Binder design against the C1q domain of complement C1q-like protein 4

Target, the C1q domain of human complement C1q-like protein 4: GYVPRIAFYAGLRRPHEGYEVLRFDDVVTNVGNAYEAASGKFTCPMPGVYFFAYHVLMRGGDGTSMWADLMKNGQVRASAIAQDADQNYDYASNSVILHLDVGDEVFIKLDGGKVHGGNTNKYSTFSGFIIYPD

Starting minibinder: MTLKEKAEALLEEFAEKAEEIIEEYKESGDRLAELLALADESIEKAVAIRDLLKESKSPEDAKLAKEFIALHNEFTLAALKALLEIKESR

Modelled complex:
Amino acid sequence: GYVPRIAFYAGLRRPHEGYEVLRFDDVVTNVGNAYEAASGKFTCPMPGVYFFAYHVLMRGGDGTSMWADLMKNGQVRASAIAQDADQNYDYASNSVILHLDVGDEVFIKLDGGKVHGGNTNKYSTFSGFIIYPD
Amino acid sequence: MTLKEKAEALLEEFAEKAEEIIEEYKESGDRLAELLALADESIEKAVAIRDLLKESKSPEDAKLAKEFIALHNEFTLAALKALLEIKESR
């Protein structure tokens, strides 16, 4: 049967820190135009079951940690940690399957720590696609 | 109960439920609602572990968190594959 074409994949050009929404502005794929680079948010255009994955490269170097949460509106729906162990870079990565309704927003938000920028190197990425419409 | 013990208990419970539901779904296409409910339950367990780990600075606890995330991602991939196989057969 027919499945709507909704998919995106974007990298992170600039560093972020603190409690910011990560604005993945290095957009590679945005079929269906549901991802908005300026806000860093995917806005659900049709109800269905979706897959999301993210990988966030911590800016290391002092025994600190970085938490990166996947948010659905105001709710944490996935969480990941990166932790510096003496001059090593580490990733916070996770994935989820979510049911979404029209207008639900999905985005990656820091809950402490520092994120490396990567220009177009795709060190940090955010992606998703529809599996099943309702 | 230690953080390690709590995390291990959550991992065992999740793995047992996930294996059963994914296997039956792959064989029959039944239990889609249960598969999606298990995905929601996995999120709730991940949030619970996250809350515990934010209180810890132990490298061992961070390693446990990464192990749980890896198991969750194995579940997510297996569930994705199962959902895509049913979609192809429709």
């Amino acid at each position: 049967g027919y499945v709507p074409r909704i998919a995106f994949y974007a990298g992170l050009r600039r560093p972020h820190e603190g409690y910011e929404v990560l604005r993945f502005d290095d957009v590679v794929t945005n079929v269906g135009n549901a991802y908005e680079a300026a806000s860093g948010k995917f806005t659900c255009p049709m109800p269905g079951v979706y897959f999301f994955a993210y990988h966030v490269l911590m800016r290391g170097g002092d025994g600190t940690s970085m938490w990166a949460d996947l948010m659905k509106n105001g709710q944490v729906r996935a969480s990941a940690i990166a932790q510096d162990a003496d001059q090593n870079y580490d990733y916070a990565s996770n994935s989820v399957i979510l049911h979404l309704d029209v207008g639900d927003e999905v985005f990656i938000k820091l809950d402490g720590g520092k994120v490396h920028g990567g220009n177009t190197n795709k060190y940090s990425t955010f992606s998703g696609f529809i599996i099943y419409p309702d | 109960m230690t953080l390690k013990e709590k995390a291990e208990a959550l991992l065992e419970e999740f793995a047992e439920k996930a294996e059963e539901i994914i296997e039956e779904y792959k064989e029959s296409g039944d239990r889609l609602a249960e598969l999606l409910a298990l995905a929601d339950e996995s999120i709730e367990k991940a949030v619970a572990i996250r809350d515990l780990l934010k209180e810890s600075k132990s490298p061992e606890d961070a390693k446990l968190a990464k192990e749980f995330i890896a198991l969750h991602n194995e579940f997510t991939l297996a569930a994705l594959k199962a959902l895509l196989e049913i979609k192809e057969s429709r």

All structures and effects on binding were computed predictions, and none was measured.

Round 1. L36V+K54L probably left the binder holding the target less tightly in the prediction, and the starting design remained the parent sequence. On binder helix 2, L36 had packed against target V49, whereas the shorter valine only grazed target H99. Leucine at 54, on the same helix, still met target W67 but could not replace lysine's salt bridge to target D111. Contacts also shifted elsewhere, and neither change could be blamed alone.

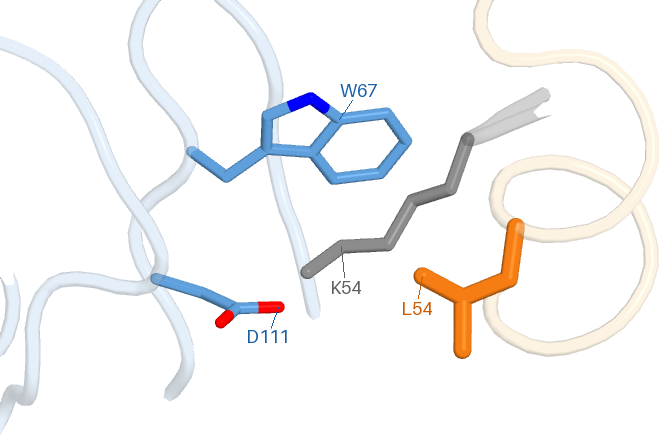
K54L beside target W67 and D111, with the old side chain gray, the new one orange and target residues blue. Throughout, dashed lines are the polar contacts of just the one model drawn; only those that persist from model to model count as bonds in the text.

Round 2. With K54F included, the binder was predicted to track the parent sequence closely, and the change was not kept. Phenylalanine preserved the packing against target W67 and gave up the salt bridge to target D111. That bridge seemed dispensable here, perhaps because an aromatic ring suited the tryptophan or because new contacts from binder H72 and K87 compensated.

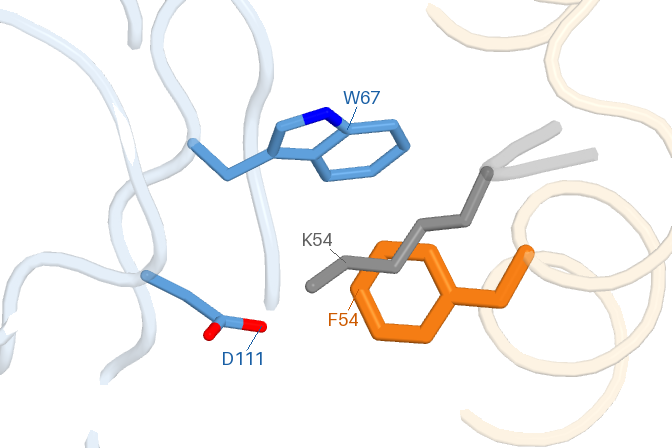
K54F with target W67 and D111.

Round 3. Note on L36W: predicted affinity stayed about where it was, and the parent sequence stood. Tryptophan retained leucine's contact with target V49 and also reached target I97. The site evidently had room for a large ring, but the added hydrophobic contact brought no clear benefit.

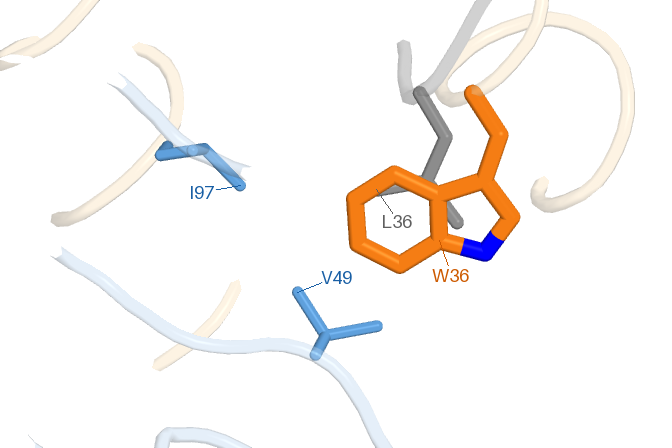
L36W with target V49 and I97.

Round 4. L36I+R50S left the binder gripping the target more tightly in the model, and both changes entered the parent sequence. Isoleucine packed against target V49 as leucine had. On binder helix 2, R50 had formed salt bridges to target D69 and D111, lain against target V76 and S79, and hydrogen-bonded to that serine. Binder S50 only brushed target W67 and S79. The lost contacts did not explain the gain, although confining a long, charged arginine may have cost more than its interactions repaid.

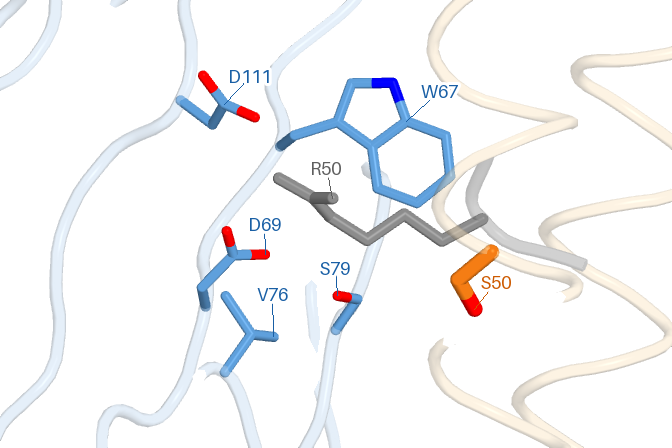
R50S with target W67, D69, V76, S79 and D111.

Round 5. With A62N+I69V in place, the binder was expected to match the parent sequence, and neither change was adopted. On binder helix 3, N62 packed against target I81 and Q83, which alanine had scarcely reached, and hydrogen-bonded to the glutamine. Binder V69 kept isoleucine's contacts with target A80 and N94 but lost target W67. Binder K66 also lost its salt bridge to target D90, so gains and losses may have cancelled.

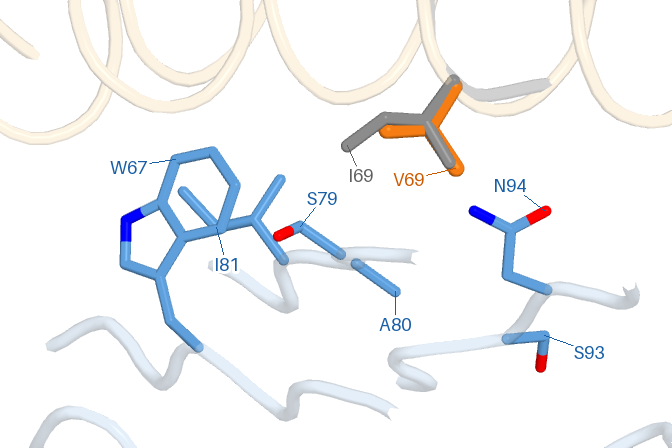
I69V with target W67, S79, A80, I81, S93 and N94.

Round 6. Note on K63Y: it probably weakened predicted affinity and was dropped. Lysine on binder helix 3 had lightly touched target Q83, and tyrosine found no stable partner. Any cost may have been indirect, since binder E44 lost its salt bridge to target R77 and binder K87 lost its hydrogen bond to the backbone of target I131.

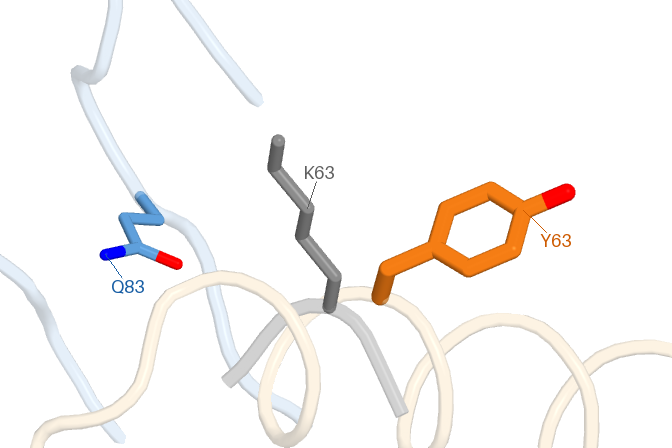
K63Y with target Q83.

Round 7. R31Y made the binder hold the target more tightly, by prediction, and was carried forward. Neither arginine nor tyrosine at this helix 2 position made a lasting contact with the target, so the contacts offered no explanation. Removing a positive charge or altering the helix's own packing might have contributed.

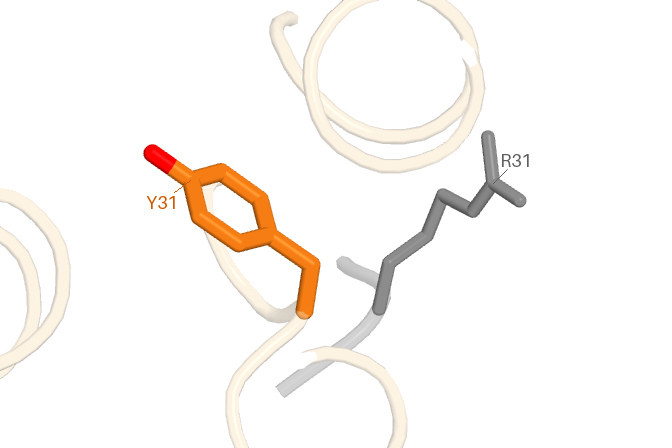
R31Y, with no target residue close enough to be drawn.

Round 8. With L53F included, the modelled binder kept level with the parent sequence, and L53 was retained. Leucine on binder helix 2 had only skimmed target W67, while phenylalanine packed against it. Binder T76 meanwhile lost its packing with target S95, and binder L83 lost interactions with target I131 and Y132, possibly offsetting the aromatic contact.

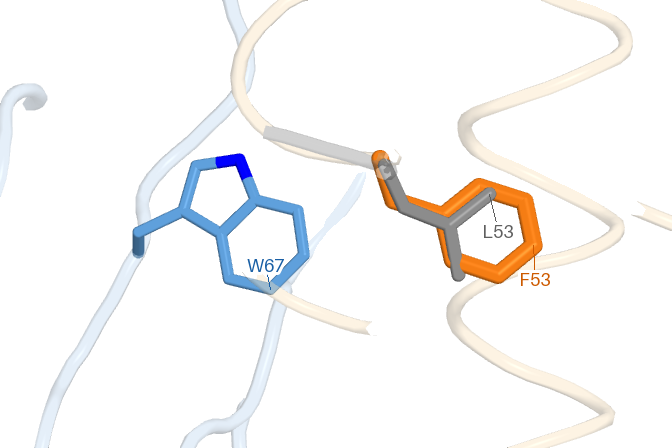
L53F with target W67.

Round 9. Note on K87Y: computed affinity was essentially unchanged, and the change was set aside. K87, late in binder helix 3, had hydrogen-bonded to the backbone of target I131 and met target Y132 through packing and a backbone hydrogen bond. Tyrosine lay against target Y2 and Y132 without those bonds, and binder L83 lost its hold on target I131 and Y132. The exchange appeared roughly even.

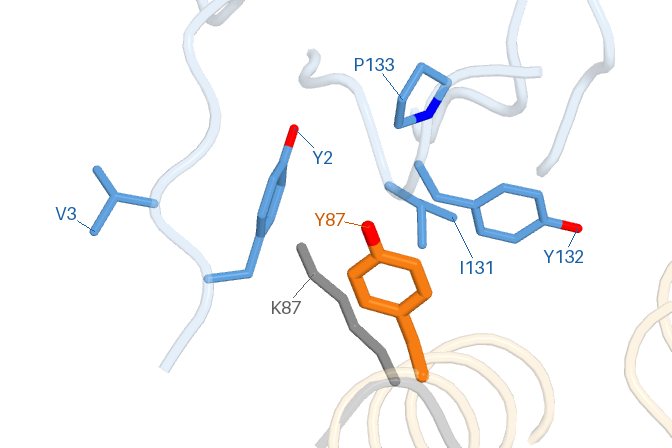
K87Y with target Y2, V3, I131, Y132 and P133.

Round 10. L84K left the binder more tightly bound in the prediction and joined the parent sequence. Leucine on binder helix 3 had hardly reached target I131, and lysine had no consistent target contact. On helix 2, however, binder Y31, L32 and L35 gained packing against target Y132, D134 and V49, respectively, while binder E44, V47 and I69 lost contacts with target R77, V76 and A80. The benefit may have come from this reseating toward the target's C-terminal residues.

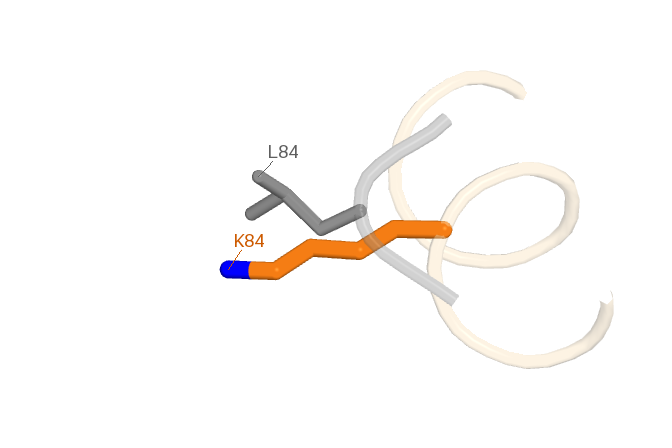
L84K, with the old binder laid onto the new pose and no target residue near enough to draw.

Round 11. With I43T+K54E included, the binder was predicted to fall far short of the parent sequence, and the pair was rejected. No reliable binding arrangement emerged. On binder helix 2, I43 had packed against target R77, V96 and L98, while K54 had rested on target W67 and formed salt bridges to target D69 and D111. Glutamate would be expected to repel those aspartates, and threonine offered less hydrophobic surface, but the effects were not separated.

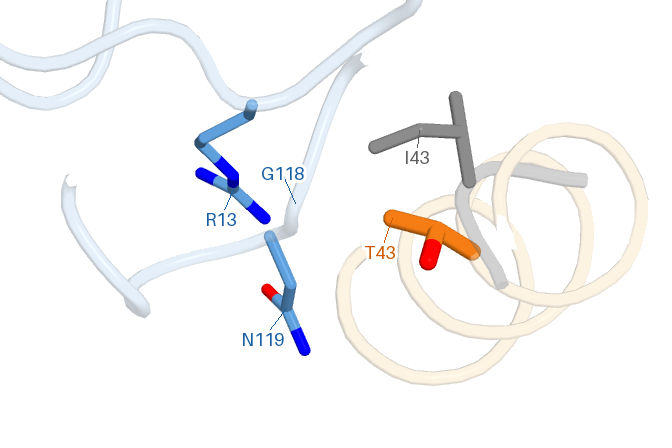
I43T, with the old binder laid onto the new pose and target R13, G118 and N119 drawn.

Round 12. Note on P59S: it left predicted affinity much as it was and was not kept. Proline and serine alike made only glancing contact with target Q83 from the beginning of binder helix 3. Neither the rigid ring nor the hydroxyl seemed to matter much at this edge of the interface.

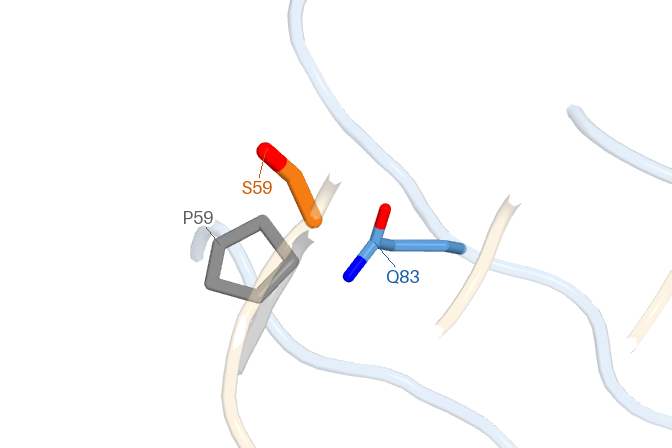
P59S with target Q83.

Round 13. Y31V+A39W loosened the binder's predicted hold on the target, so the parent sequence stayed. Binder Y31 had packed against target Y132, and valine lost that contact. Further along helix 2, A39 had fitted against target I97, which the much larger tryptophan merely grazed. Binder L32 and L35 also lost contacts. Either the missing tyrosine or the added bulk could have unseated this stretch of helix.

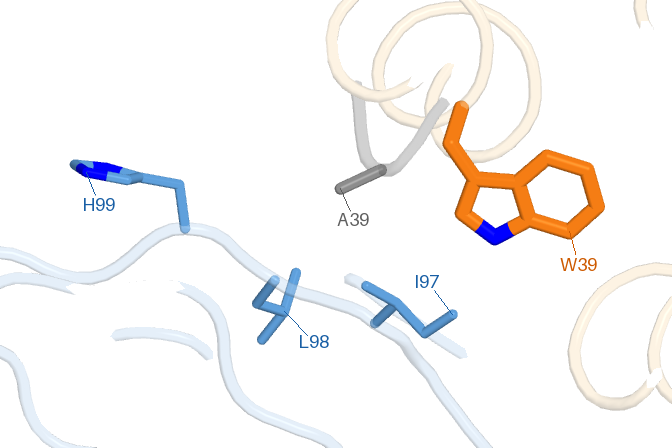
A39W with target I97, L98 and H99.

Round 14. With L35Y present, the binder was expected to underperform the parent sequence by a wide margin, and the change was discarded. L35 on binder helix 2 had nestled against target V49 and Y132, but the tyrosine variant could not be placed on the target with confidence. A longer, rigid ring ending in a hydroxyl presumably did not fit this hydrophobic patch.

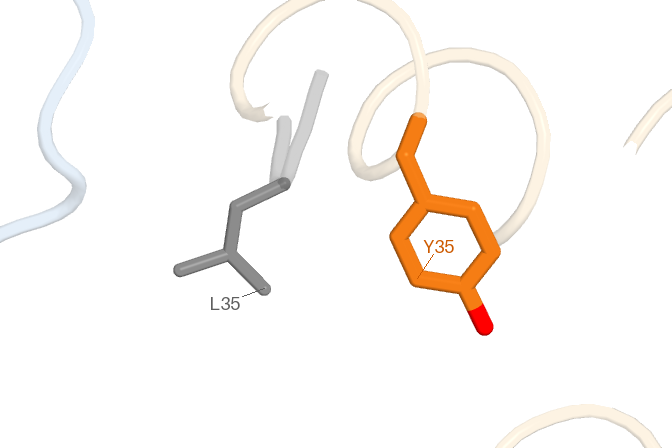
L35Y, with the old binder laid onto the new pose and no target residue within drawing range.

Round 15. Note on K54N+K66L: the pair sharply weakened predicted affinity and was not adopted. K66 on binder helix 3 had hydrogen-bonded to the backbone of target I81 and Y91, packed against that isoleucine and formed a salt bridge to target D90. Leucine could supply none of the polar interactions, and neutral asparagine could not replace binder K54's salt bridges. The variant had no dependable docking position. Losing both charges was a plausible cause, though K66L was never tested alone.

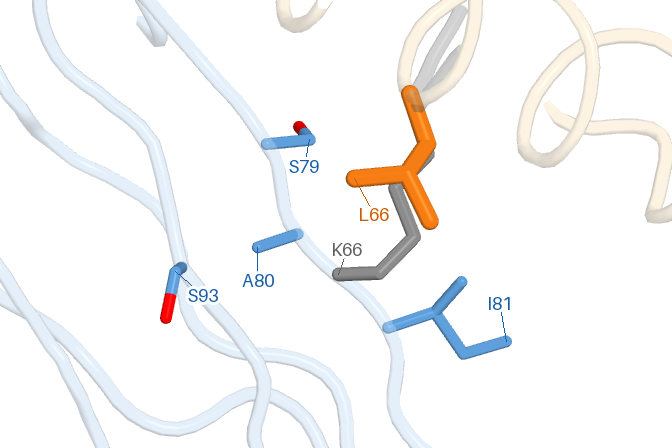
K66L, with the old binder laid onto the new pose and target S79, A80, I81 and S93 drawn.

Round 16. A65F left the binder far less tightly bound in the model, and alanine was retained. A65 on binder helix 3 had sat directly against target W67, which binder K54 and I69 also contacted. With phenylalanine, the placement of the whole binder became uncertain. The likeliest reading was that a space suited to a methyl group could not take a ring.

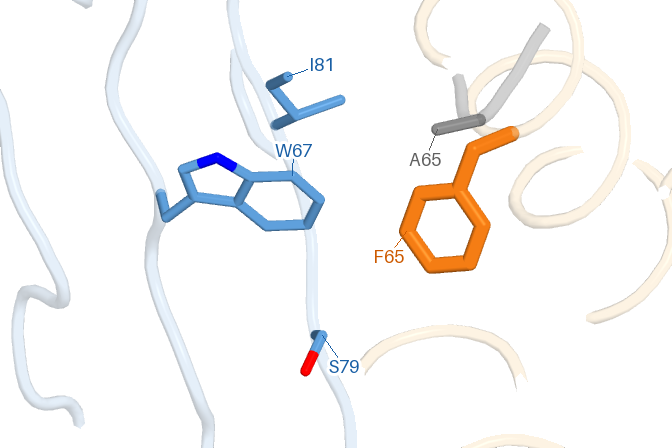
A65F with target W67, S79 and I81.

Round 17. With I43V included, predicted binding stayed close to that of the parent sequence, which was kept. Valine on binder helix 2 still touched target R77 but no longer reached target V96 or L98, while binder I69 gained contact with target N94. A smaller side chain was thus tolerated, suggesting that round 11 had suffered from threonine's polarity, the charge reversal at binder position 54, or both.

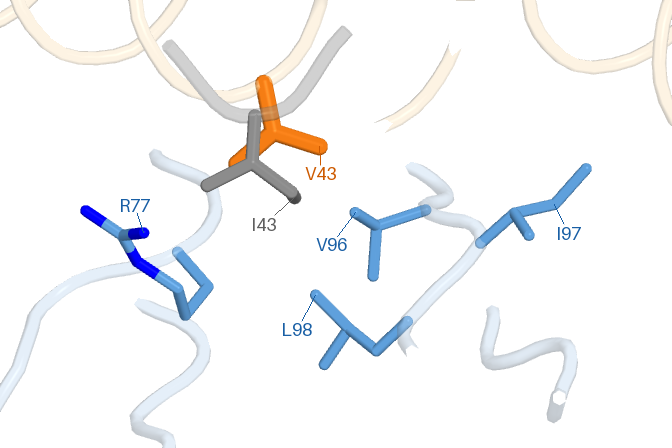
I43V with target R77, V96, I97 and L98.

Round 18. Note on I36L: modelled affinity hardly moved, and I36 stayed. Isoleucine had by now come to lie against target H99, and leucine returned to target V49 as the binder shifted. Binder E44, V47 and S50 gained contacts while Y31, L32 and L35 lost some. This neutral reversion pointed to R50S as the likelier source of the gain in round 4, although the surrounding sequence had since changed.

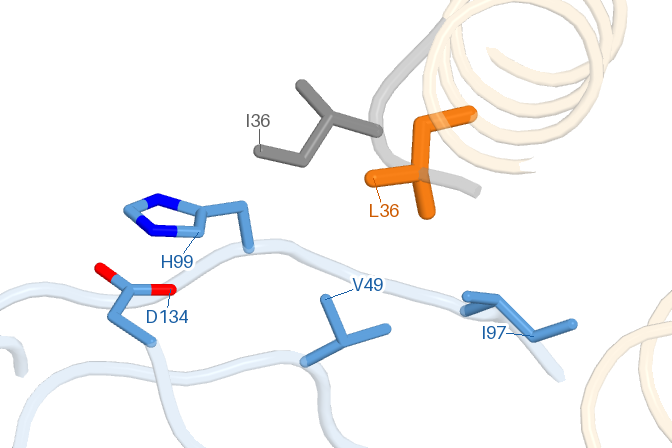
I36L with target V49, I97, H99 and D134.

The best design overall came from round 10 and carried R31Y+L36I+R50S+L84K. It had a confidently modelled interface and was predicted to bind far better than the starting design.

Final sequence: MTLKEKAEALLEEFAEKAEEIIEEYKESGDYLAELIALADESIEKAVAISDLLKESKSPEDAKLAKEFIALHNEFTLAALKALKEIKESR

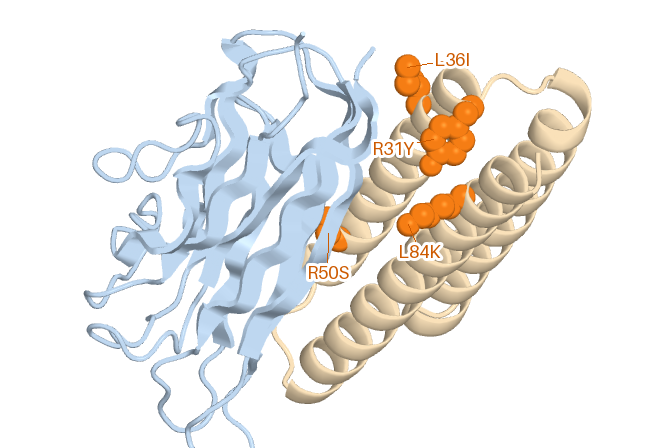
The whole final complex, with the target pale blue, the binder pale orange and side chains that differ from the start as orange spheres.

Taken together, the predictions favored a largely hydrophobic face on binder helices 2 and 3. Binder Y31, L32, L35 and K87 gathered around target Y132, binder L38, A39, T76 and L80 covered target I97, and binder I43 lay against target R77, V96 and L98. On the binder, leucine was strongly preferred to tyrosine at 35, as was alanine to phenylalanine at 65. Alanine also looked safer at 39, on the evidence of a paired change. Position 43 accepted isoleucine or valine, and 36 accepted leucine, isoleucine or tryptophan.

The favored design also met the target's acidic residues with lysines, binder K54 at target D69 and D111 and binder K66 at target D90, while binder N73, never varied, hydrogen-bonded to target S95. The case for those lysines rested on paired changes, and phenylalanine had been tolerated at 54 while binder R50 was still present. The predictions further favored tyrosine at 31, lysine at 84 and apparently a small serine at 50, though none made a firm target contact when introduced.

The predictions argued against aromatic bulk at binder positions 35 and 65, and less conclusively against bulk at 39, an acid at 54 or removal of the lysine at 66. Adding aromatic contacts at 36, 53 or 87 brought no predicted gain, so a close fit across both helices appeared to count for more than extra contact at any one site.